The target is a DUF4347 domain-containing protein from Oscillatoriales.

Target sequence: MNTLTKFNKNNLFVDFNSDRSTEIAIIDPTIPECDRILNGIKTDTETYILKNQPDAIEQIAKILAKHTEIAALHIISHGSPGTLYLGKTELNNSNIENYKQQLQQWRKALTTNASIILYGCEIAAGNTGNQLLIKLHQLTGAK

Starting minibinder sequence: RSFKERLLEKYNAELLEGAYRRKKNTVRYKMILRYRAEVDGELREMLLVAVAEVPEGRELSEEPFEFFTFEL

The predicted pose of the binder on its target:
């Protein structure tokens, strides 16, 4: 359910504004085929592989600071219910407030209706997953 | 049943993104799915990227799409 909010009725495809939409992809360095994925999607999506260090949220903030009008942010990572794994960083309901400043910096680069697309399995699952998504929305403005 | 729905059923997949961008005389479509496939008795998380560029106004079908798969 992480990505269903922008589909059109005829084909369930979202119009990302043909000429100006920017999509950014962030890939966890522990993803098995991260280099292949980067090369496979870089035509349509400006793609970055993170360093495997404990500062993933700050790394993303610095990447996004170089951009404006981002319509979709793809986070290609591992997950579990209510938890996002990015290298050595775990982002969950109990620690997300520690990243408030960094996440608010993400907001500055995103468009008003931007999507954050979470590739990790089960991140959005259950009450804990829903709560994490609500907090991400509150801090980033994205859905 | 739409092309997108048939593709999701074929892979028993979750849609991560379905998007299009208009170019001069064409429309570029992108669909990104996450699904599971069994490899040597173990379930693996897979990513399917489907892309097509077709003349504007053409009804969508499977034929013009190129498909790429990756392990997550």

All structures and effects on binding described here are computed predictions, not laboratory measurements.

## Candidate 1

Binder Tyr20 rests against target Phe13, and binder Ile32 against target Tyr119. Does the binder bind the target better with Y20W and I32V?

Prediction: No, far worse than the starting design, which remains the reference. The candidate cannot be placed reliably on the target. Tryptophan may be too bulky or valine too short, but their effects cannot be separated.

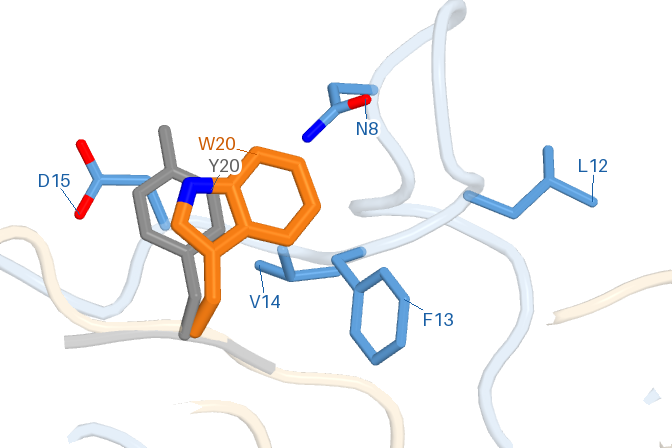
Y20W overlaid on the reference pose, with the old side chain gray, the new one orange, and target residues including Phe13 and Asp15 blue. Dashes in these pictures mark polar contacts in a single prediction; the text follows the consensus of the predictions, so the two can differ.

## Candidate 2

Is Y20Q, which replaces the binder ring lying against target Phe13, likely to be harmful to binding?

Prediction: Yes, likely very harmful, and the reference stays. No dependable complex emerges. Glutamine may give up the ring's packing without supplying anything in return.

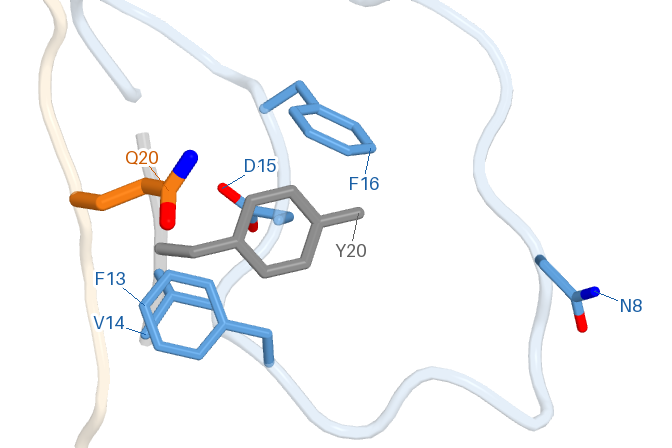
Y20Q beside target Phe13, Val14, Asp15 and Phe16.

## Candidate 3

Binder Ser2 lies in a loop and has no lasting contact with the target. What is the expected affinity change for the S2Y variant?

Prediction: A large decrease, so the mutation is dropped. The binder's placement becomes uncertain, a result the contacts do not explain.

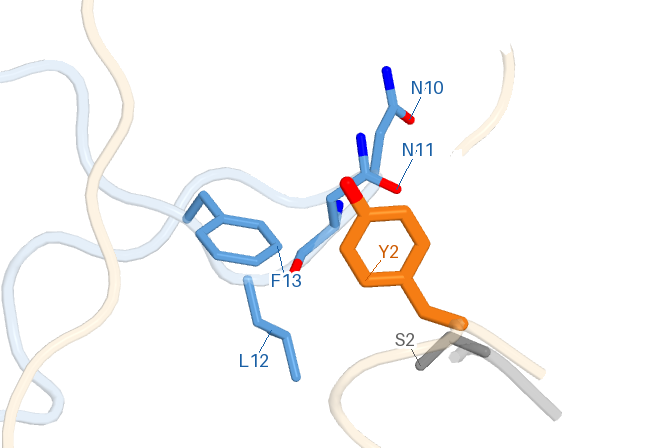
S2Y overlaid on the reference pose, near target Asn10, Asn11, Leu12 and Phe13.

## Candidate 4

Glu17, in the binder's first strand, touches target His74 and Ile117 and sits near the like-charged Glu23. The binder's terminal Leu72 grazes target Ile31, Pro32, Ile37 and Ile76. Is binding better with E17W and L72N?

Prediction: No, far worse, and neither is kept. Without a convincing bound arrangement, the cause is open: tryptophan might crowd its site, or asparagine might forfeit light hydrophobic contact.

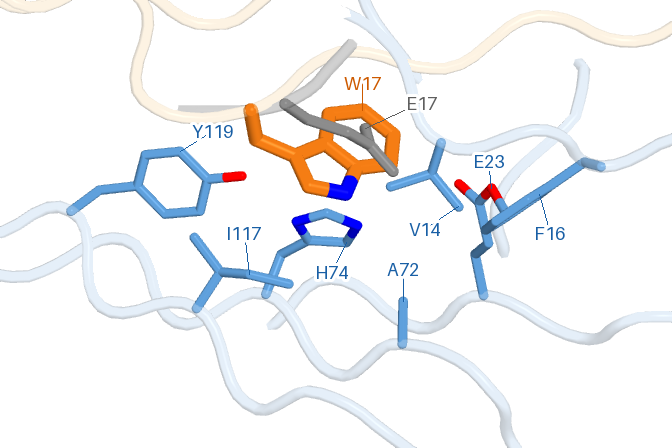
E17W among target Phe16, Glu23, His74 and Ile117.

## Candidate 5

Glu5 in the binder's helix has no consistent target partner, while Arg36 in its second strand brushes target Cys121 and Glu122. Are E5D and R36L likely to harm binding?

Prediction: Yes, likely very harmful, so the reference is unchanged. The candidate finds no clear position. Losing a positive charge near target Glu122 could matter, as could aspartate's poorer fit to helices.

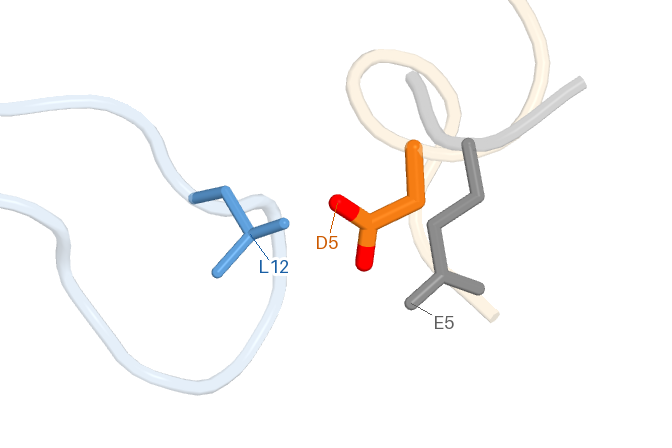
E5D overlaid on the reference pose, with target Leu12.

## Candidate 6

Binder Tyr20 contacts target Phe13, and Arg28 in the binder's second strand forms a salt bridge with target Asp44. What affinity change is expected for Y20A with R28K?

Prediction: A large decrease, and both are discarded. The modelled complex is too uncertain to read. Alanine removes most of a packing surface, while lysine keeps the charge but alters its reach, so either could contribute.

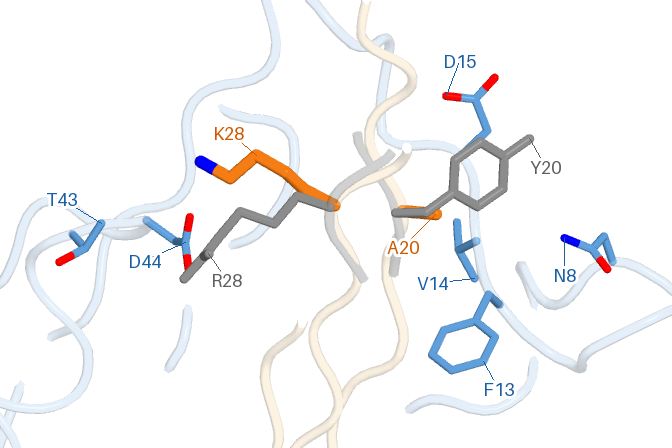
Y20A and R28K overlaid on the reference pose, near target Phe13, Asp15 and Asp44.

## Candidate 7

Does the binder bind better with Y20R, which puts a positive side chain in place of the tyrosine touching target Phe13?

Prediction: No, far worse, and the reference stands. No trustworthy pose results. In this sequence, arginine alone apparently cannot make up for the tyrosine.

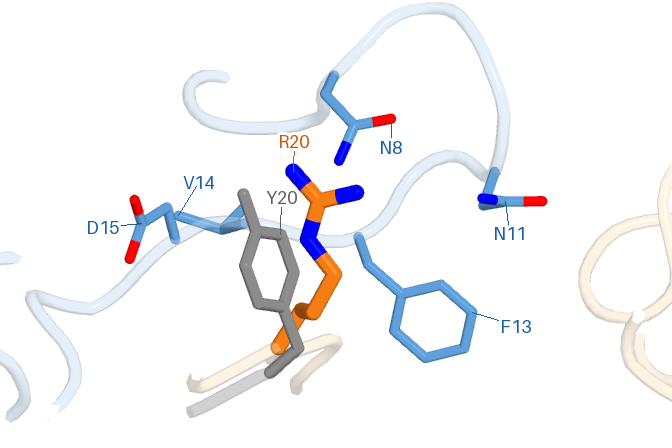
Y20R overlaid on the reference pose, near target Phe13, Val14 and Asp15.

## Candidate 8

Binder Arg28 pairs with target Asp44, whereas binder Leu60, in a loop, makes no regular target contact. Are R28N and L60M likely to be harmful to binding?

Prediction: Yes, likely very harmful, so neither carries forward. The binding mode is unresolved. Neutral asparagine cannot preserve the salt bridge, a plausible cause, although L60M may share the blame.

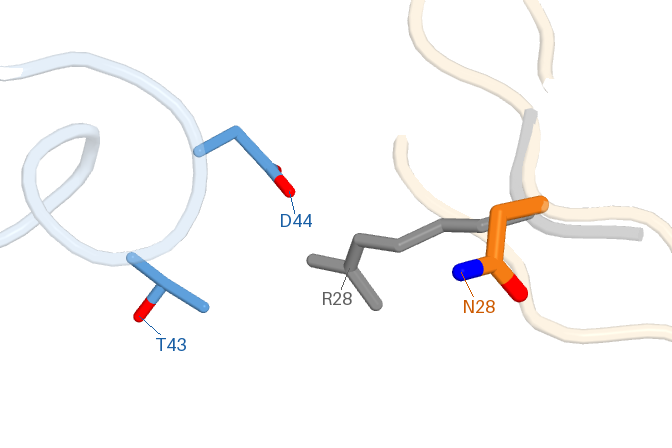
R28N overlaid on the reference pose, beside target Thr43 and Asp44.

## Candidate 9

Binder Glu17 lies against target His74 and Ile117, close to Glu23, and binder Tyr20 meets target Phe13. What is the expected affinity change for E17F with Y20R?

Prediction: None to speak of, so the starting design is still the reference. The pose shifts, and binder Phe17 nestles among target Val14, Phe16, Glu23, Ala72, His74 and Ile117. Binder Arg20 touches target Phe13, forms a salt bridge with Asp15, and makes backbone-to-backbone hydrogen bonds with Val14 and Phe16. Binder Arg21 also gains contact with target Phe16 and Asp44.

Since Y20R alone fares far worse, E17F appears to compensate, perhaps by replacing charge repulsion with hydrophobic packing.

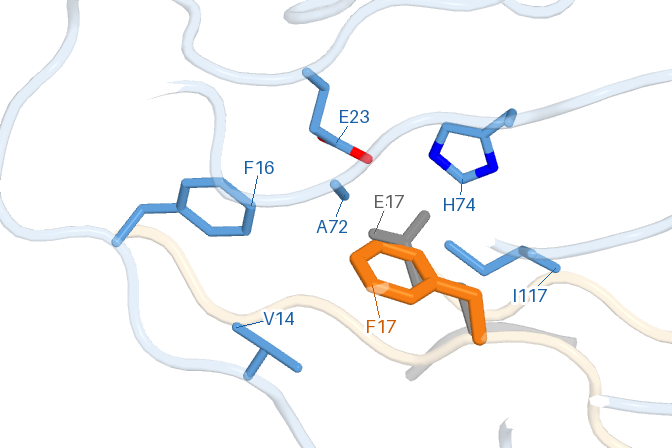
E17F among target Val14, Phe16, Glu23, Ala72, His74 and Ile117.

## Candidate 10

Lys4, in the binder's helix, only skims target Phe7 and Leu12. Does the binder bind the target better with K4E?

Prediction: Yes, better, and this candidate becomes the reference. Binder Glu4 settles against target Leu12 and Phe13. Elsewhere, binder Leu15 reaches target Leu12, and target Phe16 gains a backbone hydrogen bond with binder Tyr20 and packing from binder Arg21. Glu4 shows no salt bridge to the target, so the benefit may come from closer seating of the helix and first strand.

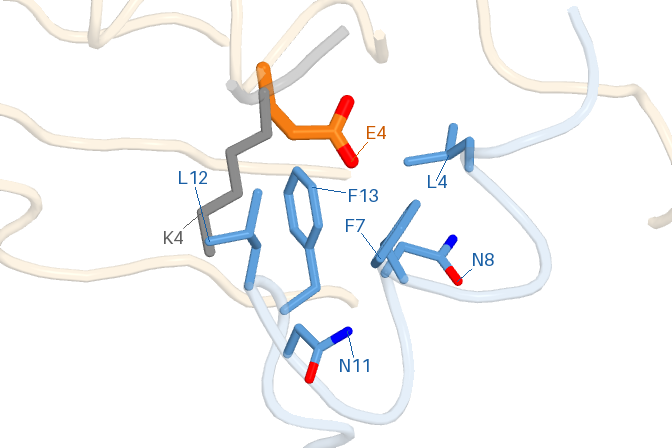
K4E near target Phe7, Leu12 and Phe13.

## Candidate 11

Binder Glu4 now touches target Leu12 and Phe13, while binder Arg21 lies on target Phe16 and forms a salt bridge with Glu23. Are E4R and R21E likely to harm binding?

Prediction: Yes, likely very harmful, and the K4E reference is retained. The candidate has no well-defined position on the target. Glutamate at 21 would probably repel target Glu23, but the helpful Glu4 is lost at the same time.

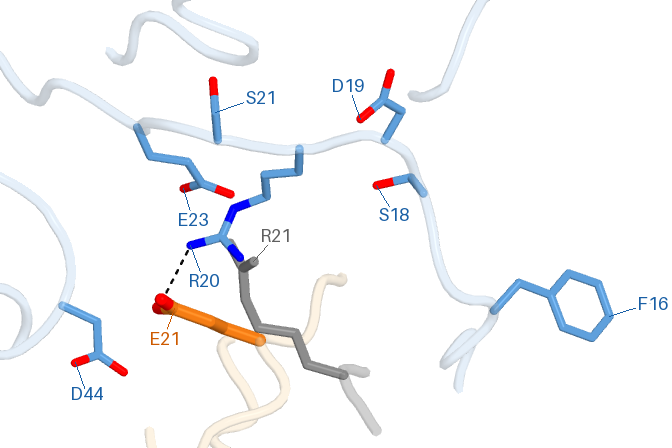
R21E near target Phe16, Glu23 and Asp44.

## Candidate 12

Tyr29, in the binder's second strand, leans on target Phe13. What is the expected affinity change for the Y29H variant?

Prediction: A large decrease, so tyrosine stays. No reliable interface is modelled. The smaller, more polar histidine may cover the hydrophobic ring of target Phe13 less well.

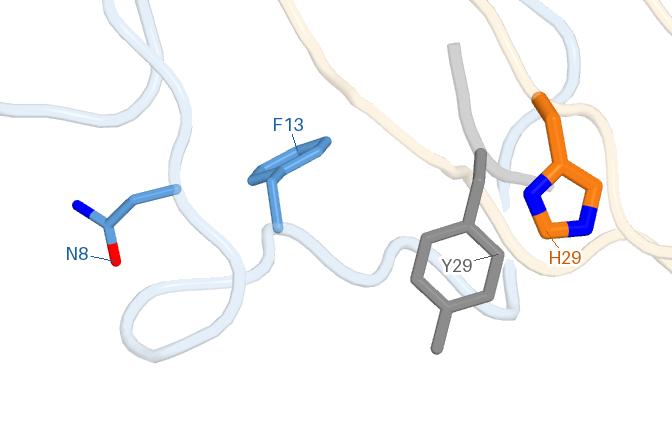
Y29H with target Asn8 and Phe13.

## Candidate 13

In the reference, binder Arg36 forms a salt bridge with target Glu122, and Leu47 in the binder's third strand contacts target Tyr119. Is binding better with R36F and L47N?

Prediction: No, far worse, and both are left behind. Where the binder would sit is unclear. The pair removes a complementary charge and makes a hydrophobic contact residue polar, and either change could be responsible.

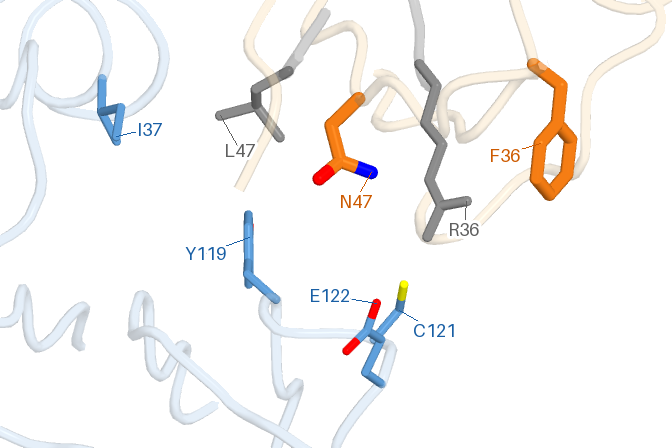
R36F and L47N with target Ile37, Tyr119, Cys121 and Glu122.

## Candidate 14

Binder Tyr20 lies along target Phe13, Val14 and Asp15, with backbone hydrogen bonds to Val14 and Phe16. Lys30, in the binder's second strand, forms a salt bridge with target Glu23, touches Asp44 and hydrogen-bonds to Thr45. Are Y20R and K30R likely to be harmful to binding?

Prediction: No, likely very beneficial, and both join K4E in the new reference. Binder Arg20 keeps the backbone bonds and the contact with target Phe13, and forms a salt bridge with Asp15. Binder Arg30 retains target Glu23 and Thr45 as partners and adds a hydrogen bond to the backbone of Ile41. Binder Glu17 now also touches target Phe16, and binder Arg21 touches target Asp44.

Arginine's long reach and multiple hydrogen-bond donors plausibly suit this acidic surface. Neither mutation is tested alone on the K4E design, so the credit cannot be divided. Given candidate 7, the value of Arg20 seems to depend on the surrounding sequence.

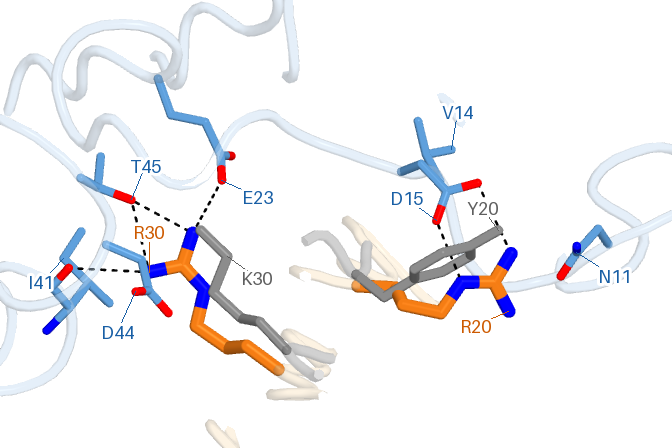
Y20R and K30R with target Asp15, Glu23, Ile41, Asp44 and Thr45.

## Candidate 15

Binder Arg30 links target Glu23, Thr45 and the backbone of Ile41. What affinity change is expected for R30W?

Prediction: A large decrease, so arginine is kept. The candidate yields no credible docked structure. Tryptophan is rigid and uncharged, and probably cannot sustain the polar network that lysine and arginine both support.

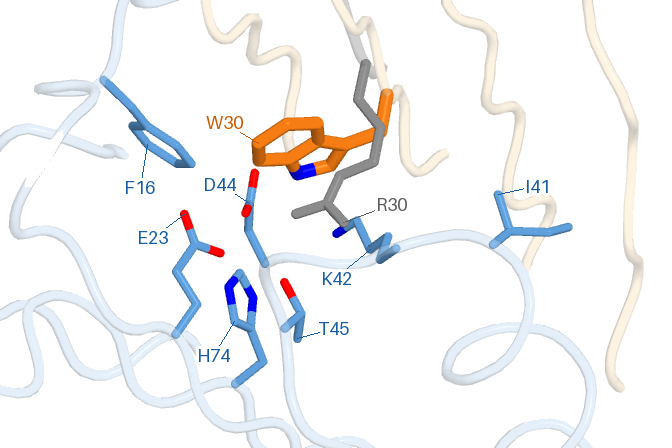
R30W near target Glu23, Ile41, Asp44 and Thr45.

## Candidate 16

Binder Ile32 rests on target Tyr119, and Phe70 in the binder's fourth strand lies against target Arg36 and Ile37. Does the binder bind better with I32Q and F70L?

Prediction: No, far worse, and the reference holds. The bound pose is doubtful. Glutamine adds polarity at a packing site and leucine lacks the broad aromatic face, so either might loosen the fit.

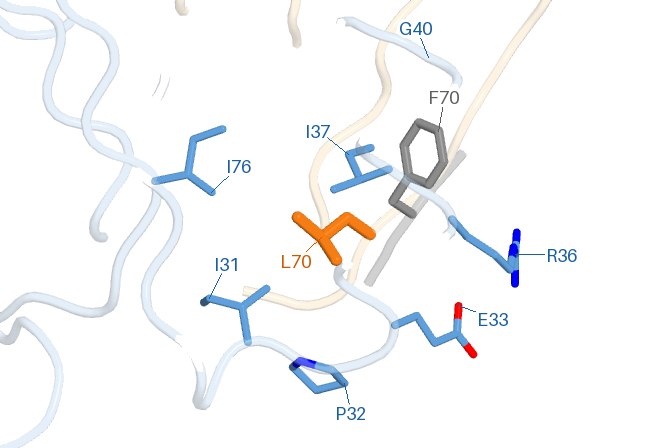
F70L near target Glu33, Arg36, Ile37 and Gly40.

## The resulting design

The best design overall is candidate 14, carrying K4E, Y20R and K30R. It is predicted to bind far better than the starting design, and its interface is modelled with confidence.

Final sequence: RSFEERLLEKYNAELLEGARRRKKNTVRYRMILRYRAEVDGELREMLLVAVAEVPEGRELSEEPFEFFTFEL

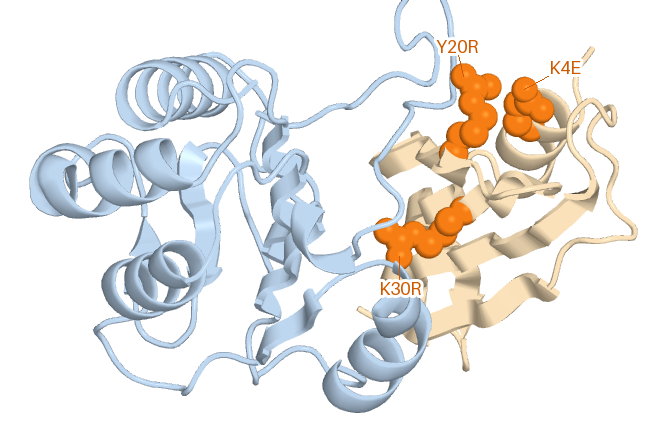
The whole final complex, with the target pale blue, the binder pale orange, and the side chains changed by K4E, Y20R and K30R as orange spheres.

## What does this target want from a binder?

The predictions favor a first strand that pairs with the backbone of target Val14 and Phe16 through binder Gly18 and Arg20. They also favor positive side chains facing the target's acidic residues: binder Arg20 at Asp15, Arg21 and Arg30 at Glu23, Arg28 at Asp44, and Arg36 at Glu122. Arg20 is favored in the company of Glu4 and Arg30, but not as a lone change to the starting design.

Packing supplies much of the rest. Binder Tyr29, Met31 and Leu60 gather around target Phe13, joined by Glu4, the only substitution with a predicted benefit of its own against the reference. The binder's aliphatic Leu16, Ile32 and Leu47 meet target Tyr119, and its aromatic Phe70 covers target Arg36 and Ile37.

The predictions argue against tyrosine at binder position 2, glutamine at 20, histidine at 29 and tryptophan at 30. More tentatively, because those mutations come in pairs, they disfavor removing or reversing the salt-bridging charges and making the hydrophobic contact residues smaller or more polar.